# Nanobody design against a bacterial MmgE/PrpD family protein

Target, an MmgE/PrpD family protein: MAYELELLEAKIPEPFNGSLKLGINHSGKQAATLDLTWTKENFTAQFNGFGPGMPEPAHPTHFIKAAIDAINTNKQSPNESVENVFARLSPSFEI

Starting nanobody binder, numbered sequentially: QWQLVESGGGLVQAGGSLRLSCTASGRDLFIITTGWYRQTAGNEREWVAYINFFGSTEYADSVKGRFTISRDNAKNTVYLQMNSLKPEDTAVYYCAAPGLTLGGSVPGSGPRSWGQGTPVTVSS

This is the structural model for those sequences.
């Protein structure tokens, strides 16, 4: 199943303490959201909105990895901000 | 559920180099922040280097310019390249993964993970 990411919110004051809210779109419709929050010691992921029309991923950590890899793969330099990536394109991946 | 395994430690002369490896097995969580710590006898573990899931790095002042952290996602491995080693770098080196909290319909929370440690001795 193919997914496209949409940036809903980014609060990244520095690389090791931040948050992202991502829309998870399928066929042009937002089916769910993924909220990420991290520090040096903790990583939190919250999936919201998956339901009968768009079932939850069977392997949530693989899904989170695929979403992050899609963002990273589309960076033009290692230090490009997440906001700049999303200004250019909607990262996509298949699971 | 997953284990972190450090390797690459040993005895080396001052001015020498070593590369430490931290490989995760089990769950595929290498995408989150990974850090290296070290501990000398009688002291608390001290932070050495971090790499986050976007590839940004940060180093303790004592190792800047000498140590480099990197990641190979295909091998689920994080490296610490240690150059220009000094006797003061003698310690047991640990890698750590952050605690994970998964919410919504997705269970899987767990505390911070540590490896068993790999000792490094730098002789004068």
């Amino acid at each position: 199943m193919a997914y496209e990411l949409e940036l809903l919110e980014a609060k990244i004051p520095e690389p090791f303490n931040g948050s992202l809210k991502l829309g998870i779109n399928h066929s042009g419709k937002q089916a769910a959201t993924l909220d990420l929050t991290w520090t040096k010691e903790n990583f939190t992921a919250q999936f919201n909105g998956f339901g009968p029309g768009m079932p939850e991923p069977a392997h949530p950590t693989h899904f989170i990895k695929a979403a992050i890899d899609a963002i990273n793969t589309n960076k033009q330099s290692p230090n490009e901000s997440v906001e700049n990536v999303f200004a250019r394109l909607s990262p996509s991946f298949e699971i | 559920q997953w284990q972190l395994v450090e390797s690459g430690g040993g005895l080396v002369q001052a001015g020498g180099s070593l590369r430490l490896s931290c490989t995760a097995s089990g769950r595929d969580l290498f995408i989150i922040t990974t850090g290296w710590y070290r501990q000398t006898a009688g002291n608390e573990r001290e932070w050495v280097a971090y790499i986050n899931f976007f590839g940004s790095t940060e180093y303790a002042d004592s190792v800047k310019g000498r140590f480099t952290i990197s990641r190979d996602n295909a091998k689920n491995t994080v490296y610490l390249q240690m150059n220009s080693l000094k006797p003061e770098d003698t310690a047991v080196y640990y890698c750590a993964a952050p605690g994970l909290t998964l919410g919504g319909s997705v269970p899987g929370s767990g505390p911070r993970s540590w490896g068993q440690g790999t000792p490094v001795t730098v002789s004068s």

All structures and binding outcomes here are computed predictions, not measurements.

## Round 1: G104F + S105R

Would the G104F + S105R variant bind the target less well than the starting design?

Result: No, it is predicted to bind about as well.

In the binder's CDR3 loop, Ser105 hydrogen-bonds to target Glu56, whereas Arg105 finds no lasting partner. Phe104, like the glycine before it, only grazes target Phe47. The Glu56 bond therefore seems dispensable. The starting design remains the running best.

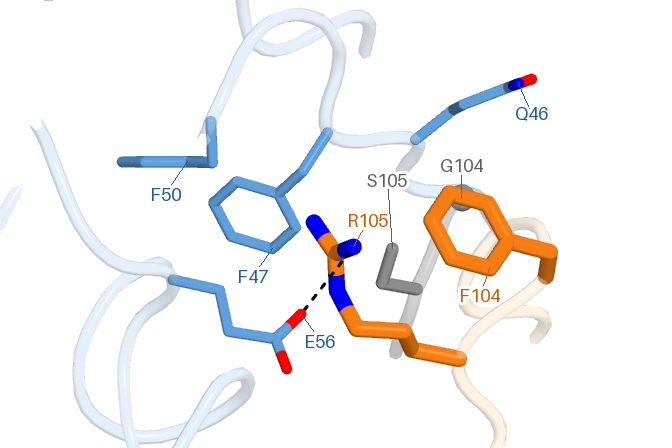
G104F + S105R near target Gln46, Phe47 and Glu56, with old side chains gray, new ones orange and target residues blue. In every panel, a dashed line is a polar contact in that particular model; the text goes by what most predictions agree on, which may be fewer bonds.

## Round 2: T33N

How would binding shift if the binder took on T33N?

Result: It is predicted to strengthen.

In CDR1, Thr33 rests against target Phe16, while the more polar Asn33 only brushes target Trp38 and Phe43. Elsewhere, binder Phe54 gains a backbone hydrogen bond to target Lys75, but binder Glu58 loses its salt bridge to target Lys40. These contacts do not clearly explain the gain. T33N is carried forward.

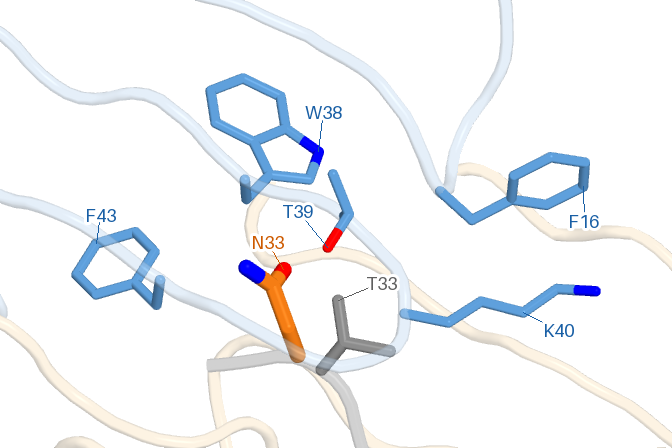
T33N beside target Phe16, Trp38 and Phe43.

## Round 3: L29N + P98W

Would L29N + P98W help or hurt the interaction?

Result: Help, according to the prediction.

In CDR1, Asn29 gives up leucine's contacts with target Phe43, Thr61 and Ile64. In CDR3, Trp98 meets target Glu41, Asn42 and Phe43, as proline does, but offers a broader surface. The binder repositions: its Gly99 loses backbone bonds to target Glu41 and Phe43, and its Leu100 moves from target Phe43 to Thr61. The large ring may suit this patch, though neither replacement is tested alone. Both join the running best.

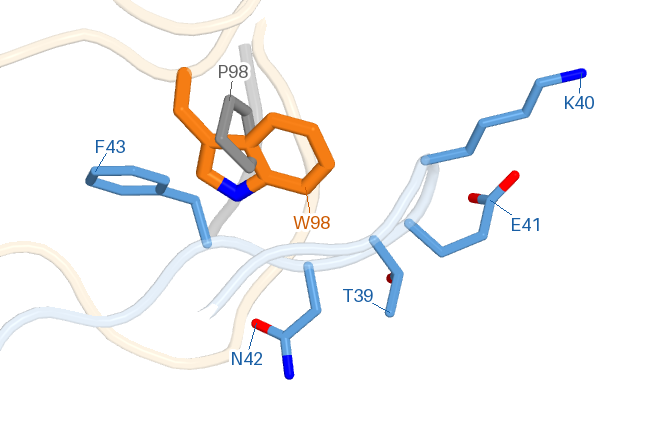
P98W beside target Glu41, Asn42 and Phe43.

## Round 4: N52F + G55Q

For binding, is N52F + G55Q an upgrade or a downgrade?

Result: A large predicted downgrade.

In CDR2, Asn52 hydrogen-bonds to the backbone of target Pro15. Phe52 touches target Pro15, Phe16 and Lys40 but cannot form that bond. Gln55 reaches target Pro78, at the price of glycine's flexibility. Either sacrifice could outweigh the added packing, and the pair is dropped.

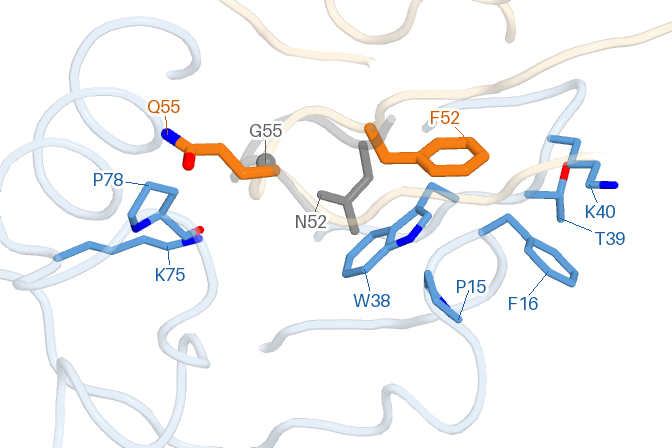
N52F + G55Q near target Pro15, Phe16, Lys40 and Pro78.

## Round 5: W98R

Would the W98R variant bind less well than the running best?

Result: Yes, it is expected to bind less well.

Binder Trp98 lies across target Glu41, Asn42 and Phe43. Arg98 keeps only Glu41, hydrogen-bonding to its backbone without forming a salt bridge. Broad aromatic coverage appears more useful here than a positive charge, so Trp98 stays.

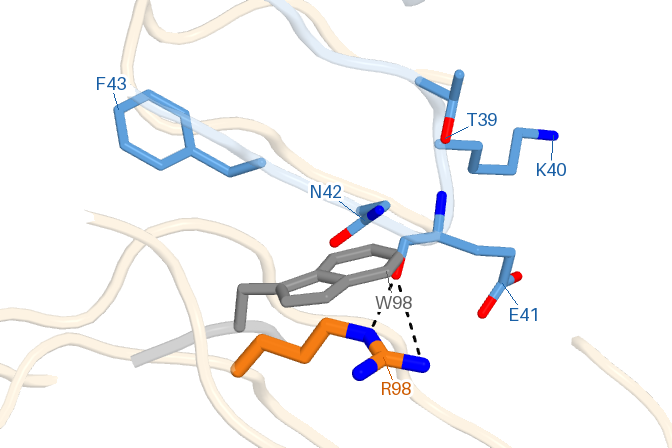
W98R beside target Glu41, Asn42 and Phe43.

## Round 6: F30Y + G108L

How would binding shift with F30Y + G108L?

Result: It is predicted to weaken sharply.

Binder Tyr30 keeps phenylalanine's contact with target Lys65 and adds a hydrogen bond to His62. In CDR3, Gly108 skims target Phe43 and Thr44, whereas Leu108 bonds to the backbone of target Ala45 and presses against Pro60, Thr61 and Ile64. Meanwhile, binder Trp98 loses target Phe43, and binder Leu102 loses target Thr61. The new contacts may displace more valuable ones. Neither replacement is kept.

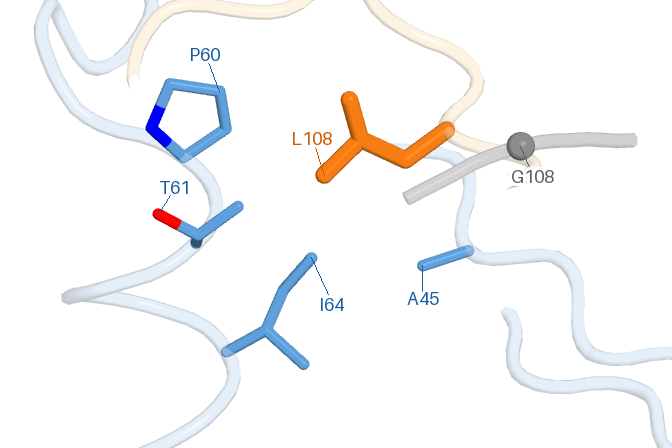
G108L near target Ala45, Pro60, Thr61 and Ile64, with the old binder overlaid on the new pose.

## Round 7: F53Y + G103L

Would F53Y + G103L help or hurt the interaction?

Result: Hurt, and badly, in the model.

Binder Phe53 nestles among target Leu36, Trp38, Phe43 and Ile68. Of these, Tyr53 retains only Ile68, perhaps because its hydroxyl suits the hydrophobic pocket poorly. Binder Leu103 trades glycine's backbone bond to target Thr61 for one to Ala45, and the binder shifts. Either replacement could be responsible, and both are discarded.

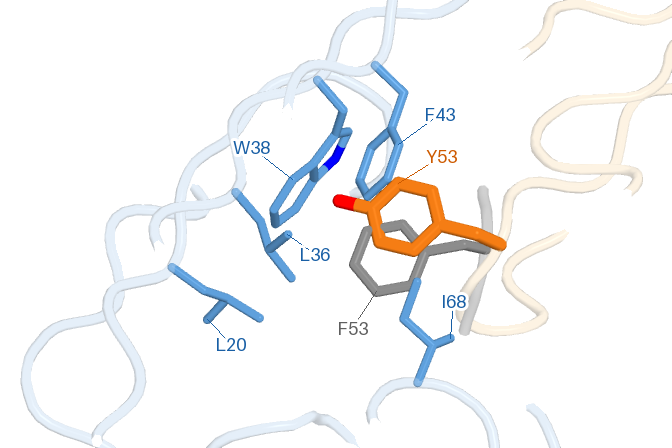
F53Y among target Leu20, Leu36, Trp38, Phe43 and Ile68.

## Round 8: G103Y

Is G103Y an upgrade or a downgrade for binding?

Result: A steep downgrade, as modelled.

Binder Tyr103 loses glycine's backbone bond to target Thr61 and gains no stable contact. The pose changes, separating binder Leu100 from target Lys65 and binder Leu102 from target Thr61. Together with round 7, this suggests that the loop needs a small, flexible residue here to settle against the target helix. Gly103 stays.

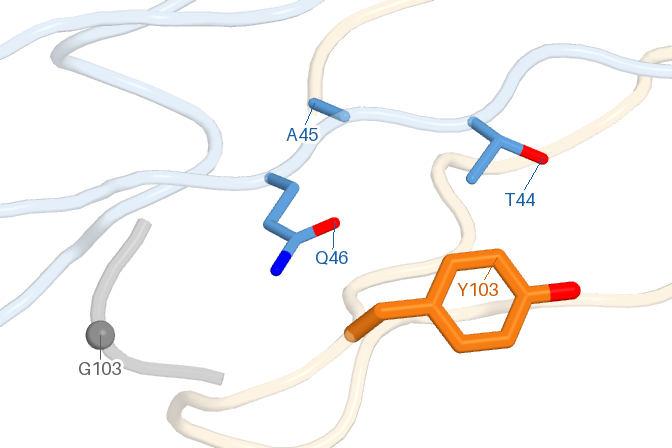
G103Y near target Thr44, Ala45 and Gln46, with the old binder overlaid on the new pose.

## Round 9: S109Y

Would the S109Y variant bind less well than the running best?

Result: Yes, far less well, by prediction.

In CDR3, Ser109 lightly touches target Thr44, while Tyr109 holds on to nothing. The binder moves, its Phe53 losing target Leu36 and its Trp98 losing target Asn42. A bulky ring probably cannot fit beside this target strand in the existing pose. The replacement is dropped.

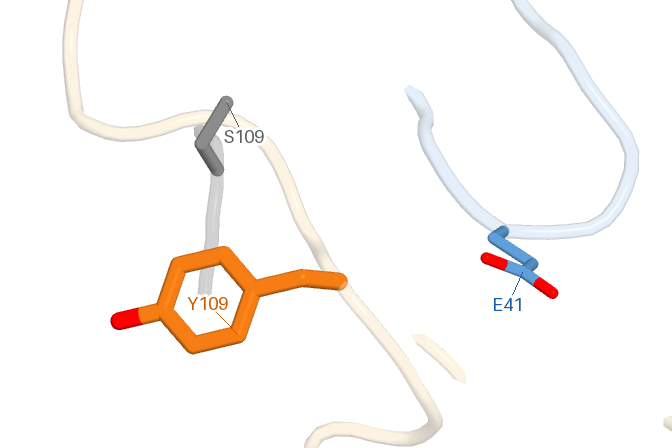
S109Y and target Glu41, with the old binder overlaid on the new pose.

## Round 10: Y50F + L100M

How would binding shift if the binder took on Y50F + L100M?

Result: It is expected to weaken.

In CDR2, Phe50 lacks tyrosine's hydroxyl, keeps target Phe16 and exchanges Pro15 for Lys40. Binder Met100 keeps leucine's contacts with target Thr61 and Ile64 but leaves Lys65 for Phe43 and Ala45. These conservative changes may disturb a close fit, though their effects cannot be separated. The running best is unchanged.

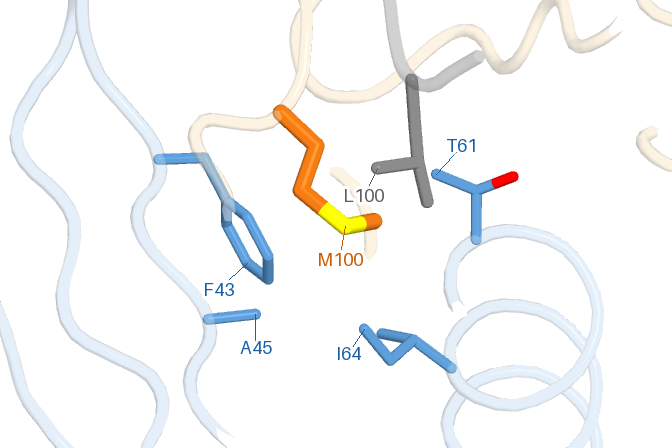
L100M near target Phe43, Ala45, Thr61 and Ile64, with the old binder overlaid on the new pose.

## Round 11: F30Q

Would F30Q help or hurt the interaction?

Result: It is predicted to hurt greatly.

Binder Phe30 and Gln30 both lean on target Lys65, so the contacts say little about why. An aromatic face may cover lysine's hydrocarbon stem better than a flexible polar amide does. Phe30 is retained.

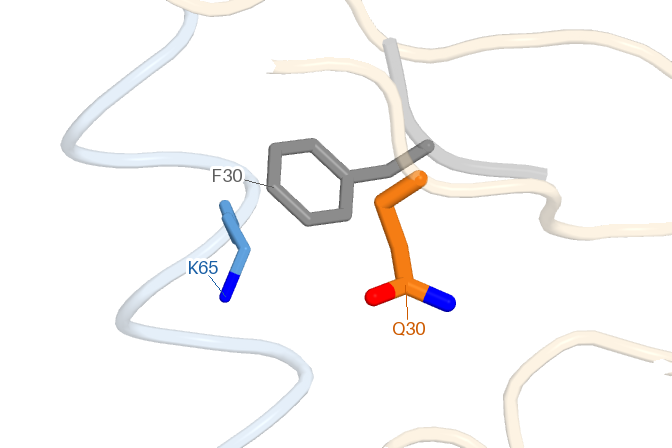
F30Q beside target Lys65.

## Round 12: L102N

For binding, is L102N an upgrade or a downgrade?

Result: A major computed downgrade.

Binder Leu102 sits against Thr61, His62 and Lys65 on the target helix. Asn102 scarcely reaches Thr61, and neighbouring binder Gly103 loses its bond to that residue. Asparagine is roughly leucine's shape but polar, suggesting that hydrophobic packing anchors this stretch of CDR3. Leu102 stays.

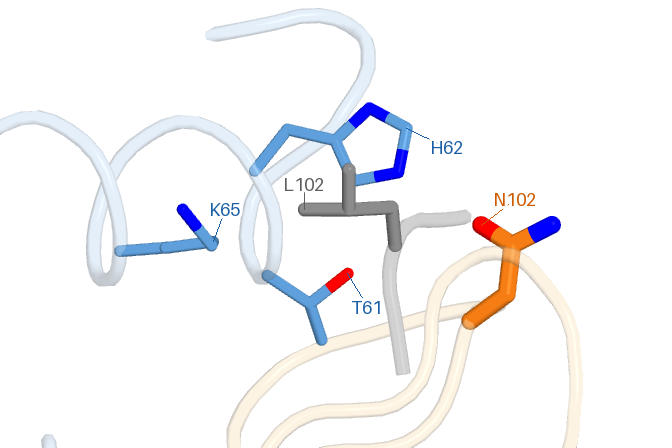
L102N beside target Thr61, His62 and Lys65.

## Round 13: F54L + S109G

Would the F54L + S109G variant bind less well than the running best?

Result: No, it is predicted to bind better.

Binder Leu54 keeps the backbone bond to target Lys75 but gives up phenylalanine's packing against Trp38 and Val82. Binder Gly109 replaces serine's faint contact with backbone hydrogen bonds to target Phe43 and Thr44. Removing the side chain plausibly lets the loop approach the strand, consistent with round 9, although F54L may also contribute. Both are carried forward.

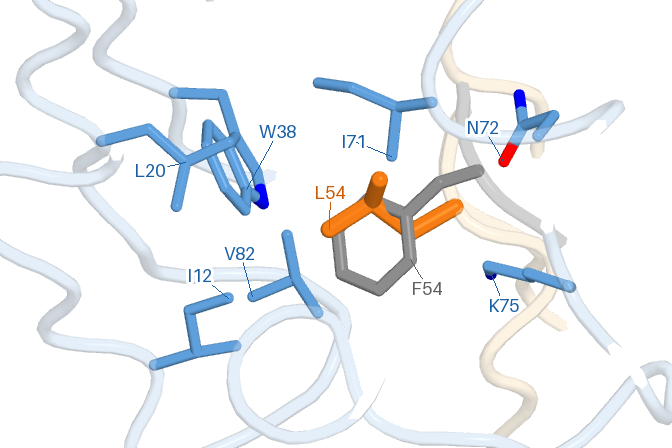
F54L near target Leu20, Trp38, Lys75 and Val82.

## Round 14: P111R

How would binding shift with P111R?

Result: It would probably not shift, according to the model.

Neither proline nor arginine at this CDR3 position makes a lasting target contact, which may be why such different side chains fare alike. The running best keeps Pro111.

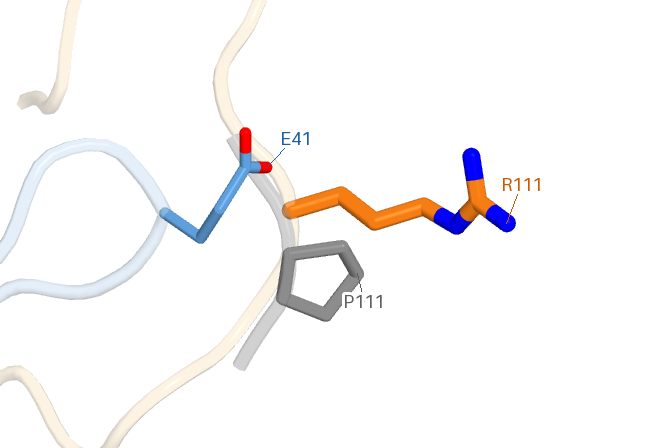
P111R and target Glu41.

## Round 15: W98R + G99A

Would W98R + G99A help or hurt the interaction?

Result: Hurt, by prediction.

Binder Arg98 only skims target Glu41, Asn42 and Phe43, which tryptophan covers. Binder position 99 has no persistent partner as either glycine or alanine. Given round 5, losing tryptophan is the likelier cause. Neither replacement is adopted.

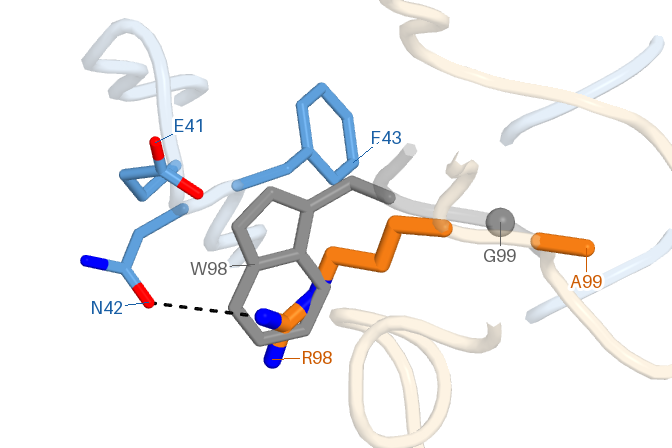
W98R + G99A near target Glu41, Asn42 and Phe43.

## Round 16: L102I + G110T

Is L102I + G110T an upgrade or a downgrade for binding?

Result: Neither; the prediction is a sideways move.

Binder Ile102 preserves leucine's contacts with target Thr61, His62 and Lys65, supporting a preference for hydrophobic side chains here. Binder Thr110 loses only glycine's glancing contact with target Glu41 and Asn42. The running best stands.

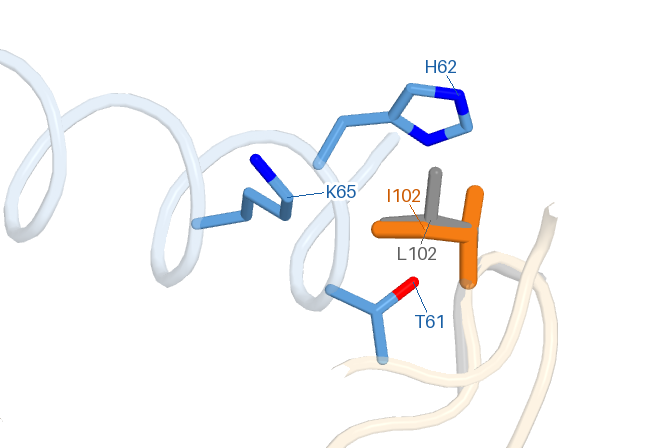
L102I beside target Thr61, His62 and Lys65.

## What this target wants from a binder

The overall best carries L29N + T33N + F54L + P98W + S109G and is predicted to bind far better than the start, with a confidently modelled interface.

Final sequence: QWQLVESGGGLVQAGGSLRLSCTASGRDNFIINTGWYRQTAGNEREWVAYINFLGSTEYADSVKGRFTISRDNAKNTVYLQMNSLKPEDTAVYYCAAWGLTLGGSVPGGGPRSWGQGTPVTVSS

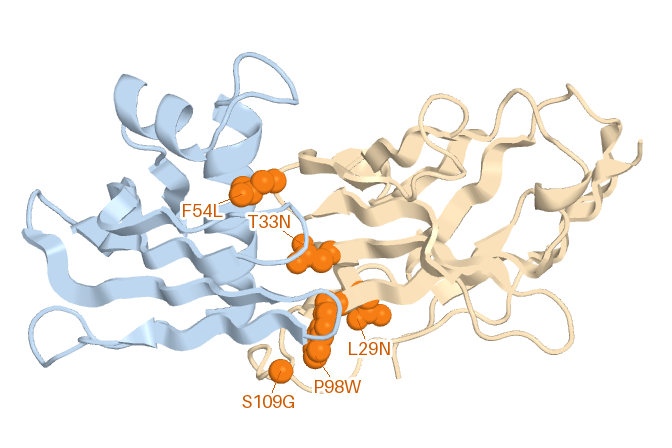
The final complex, with the target pale blue, the binder pale orange and side chains that differ from the start as orange spheres.

In the binder's CDR2, the predictions favor Phe53 in the hydrophobic pocket around target Trp38, with Tyr50 and the hydrogen-bonding Asn52 at target Pro15, although these positions are tested only in paired replacements. In CDR1, they favor aromatic Phe30 against target Lys65 and, for unclear reasons, asparagine over threonine at binder position 33.

In CDR3, they favor a broad Trp98 over target Glu41 to Phe43, and aliphatic side chains against the target helix: leucine at binder position 100, and leucine or isoleucine at 102. Glycine suits binder positions 103 and 109, where the backbone itself bonds to the target.

The predictions argue against bulk at those glycines, polar amides at binder positions 30 and 102, and arginine at 98. They also discourage adding contacts at the expense of this established packing.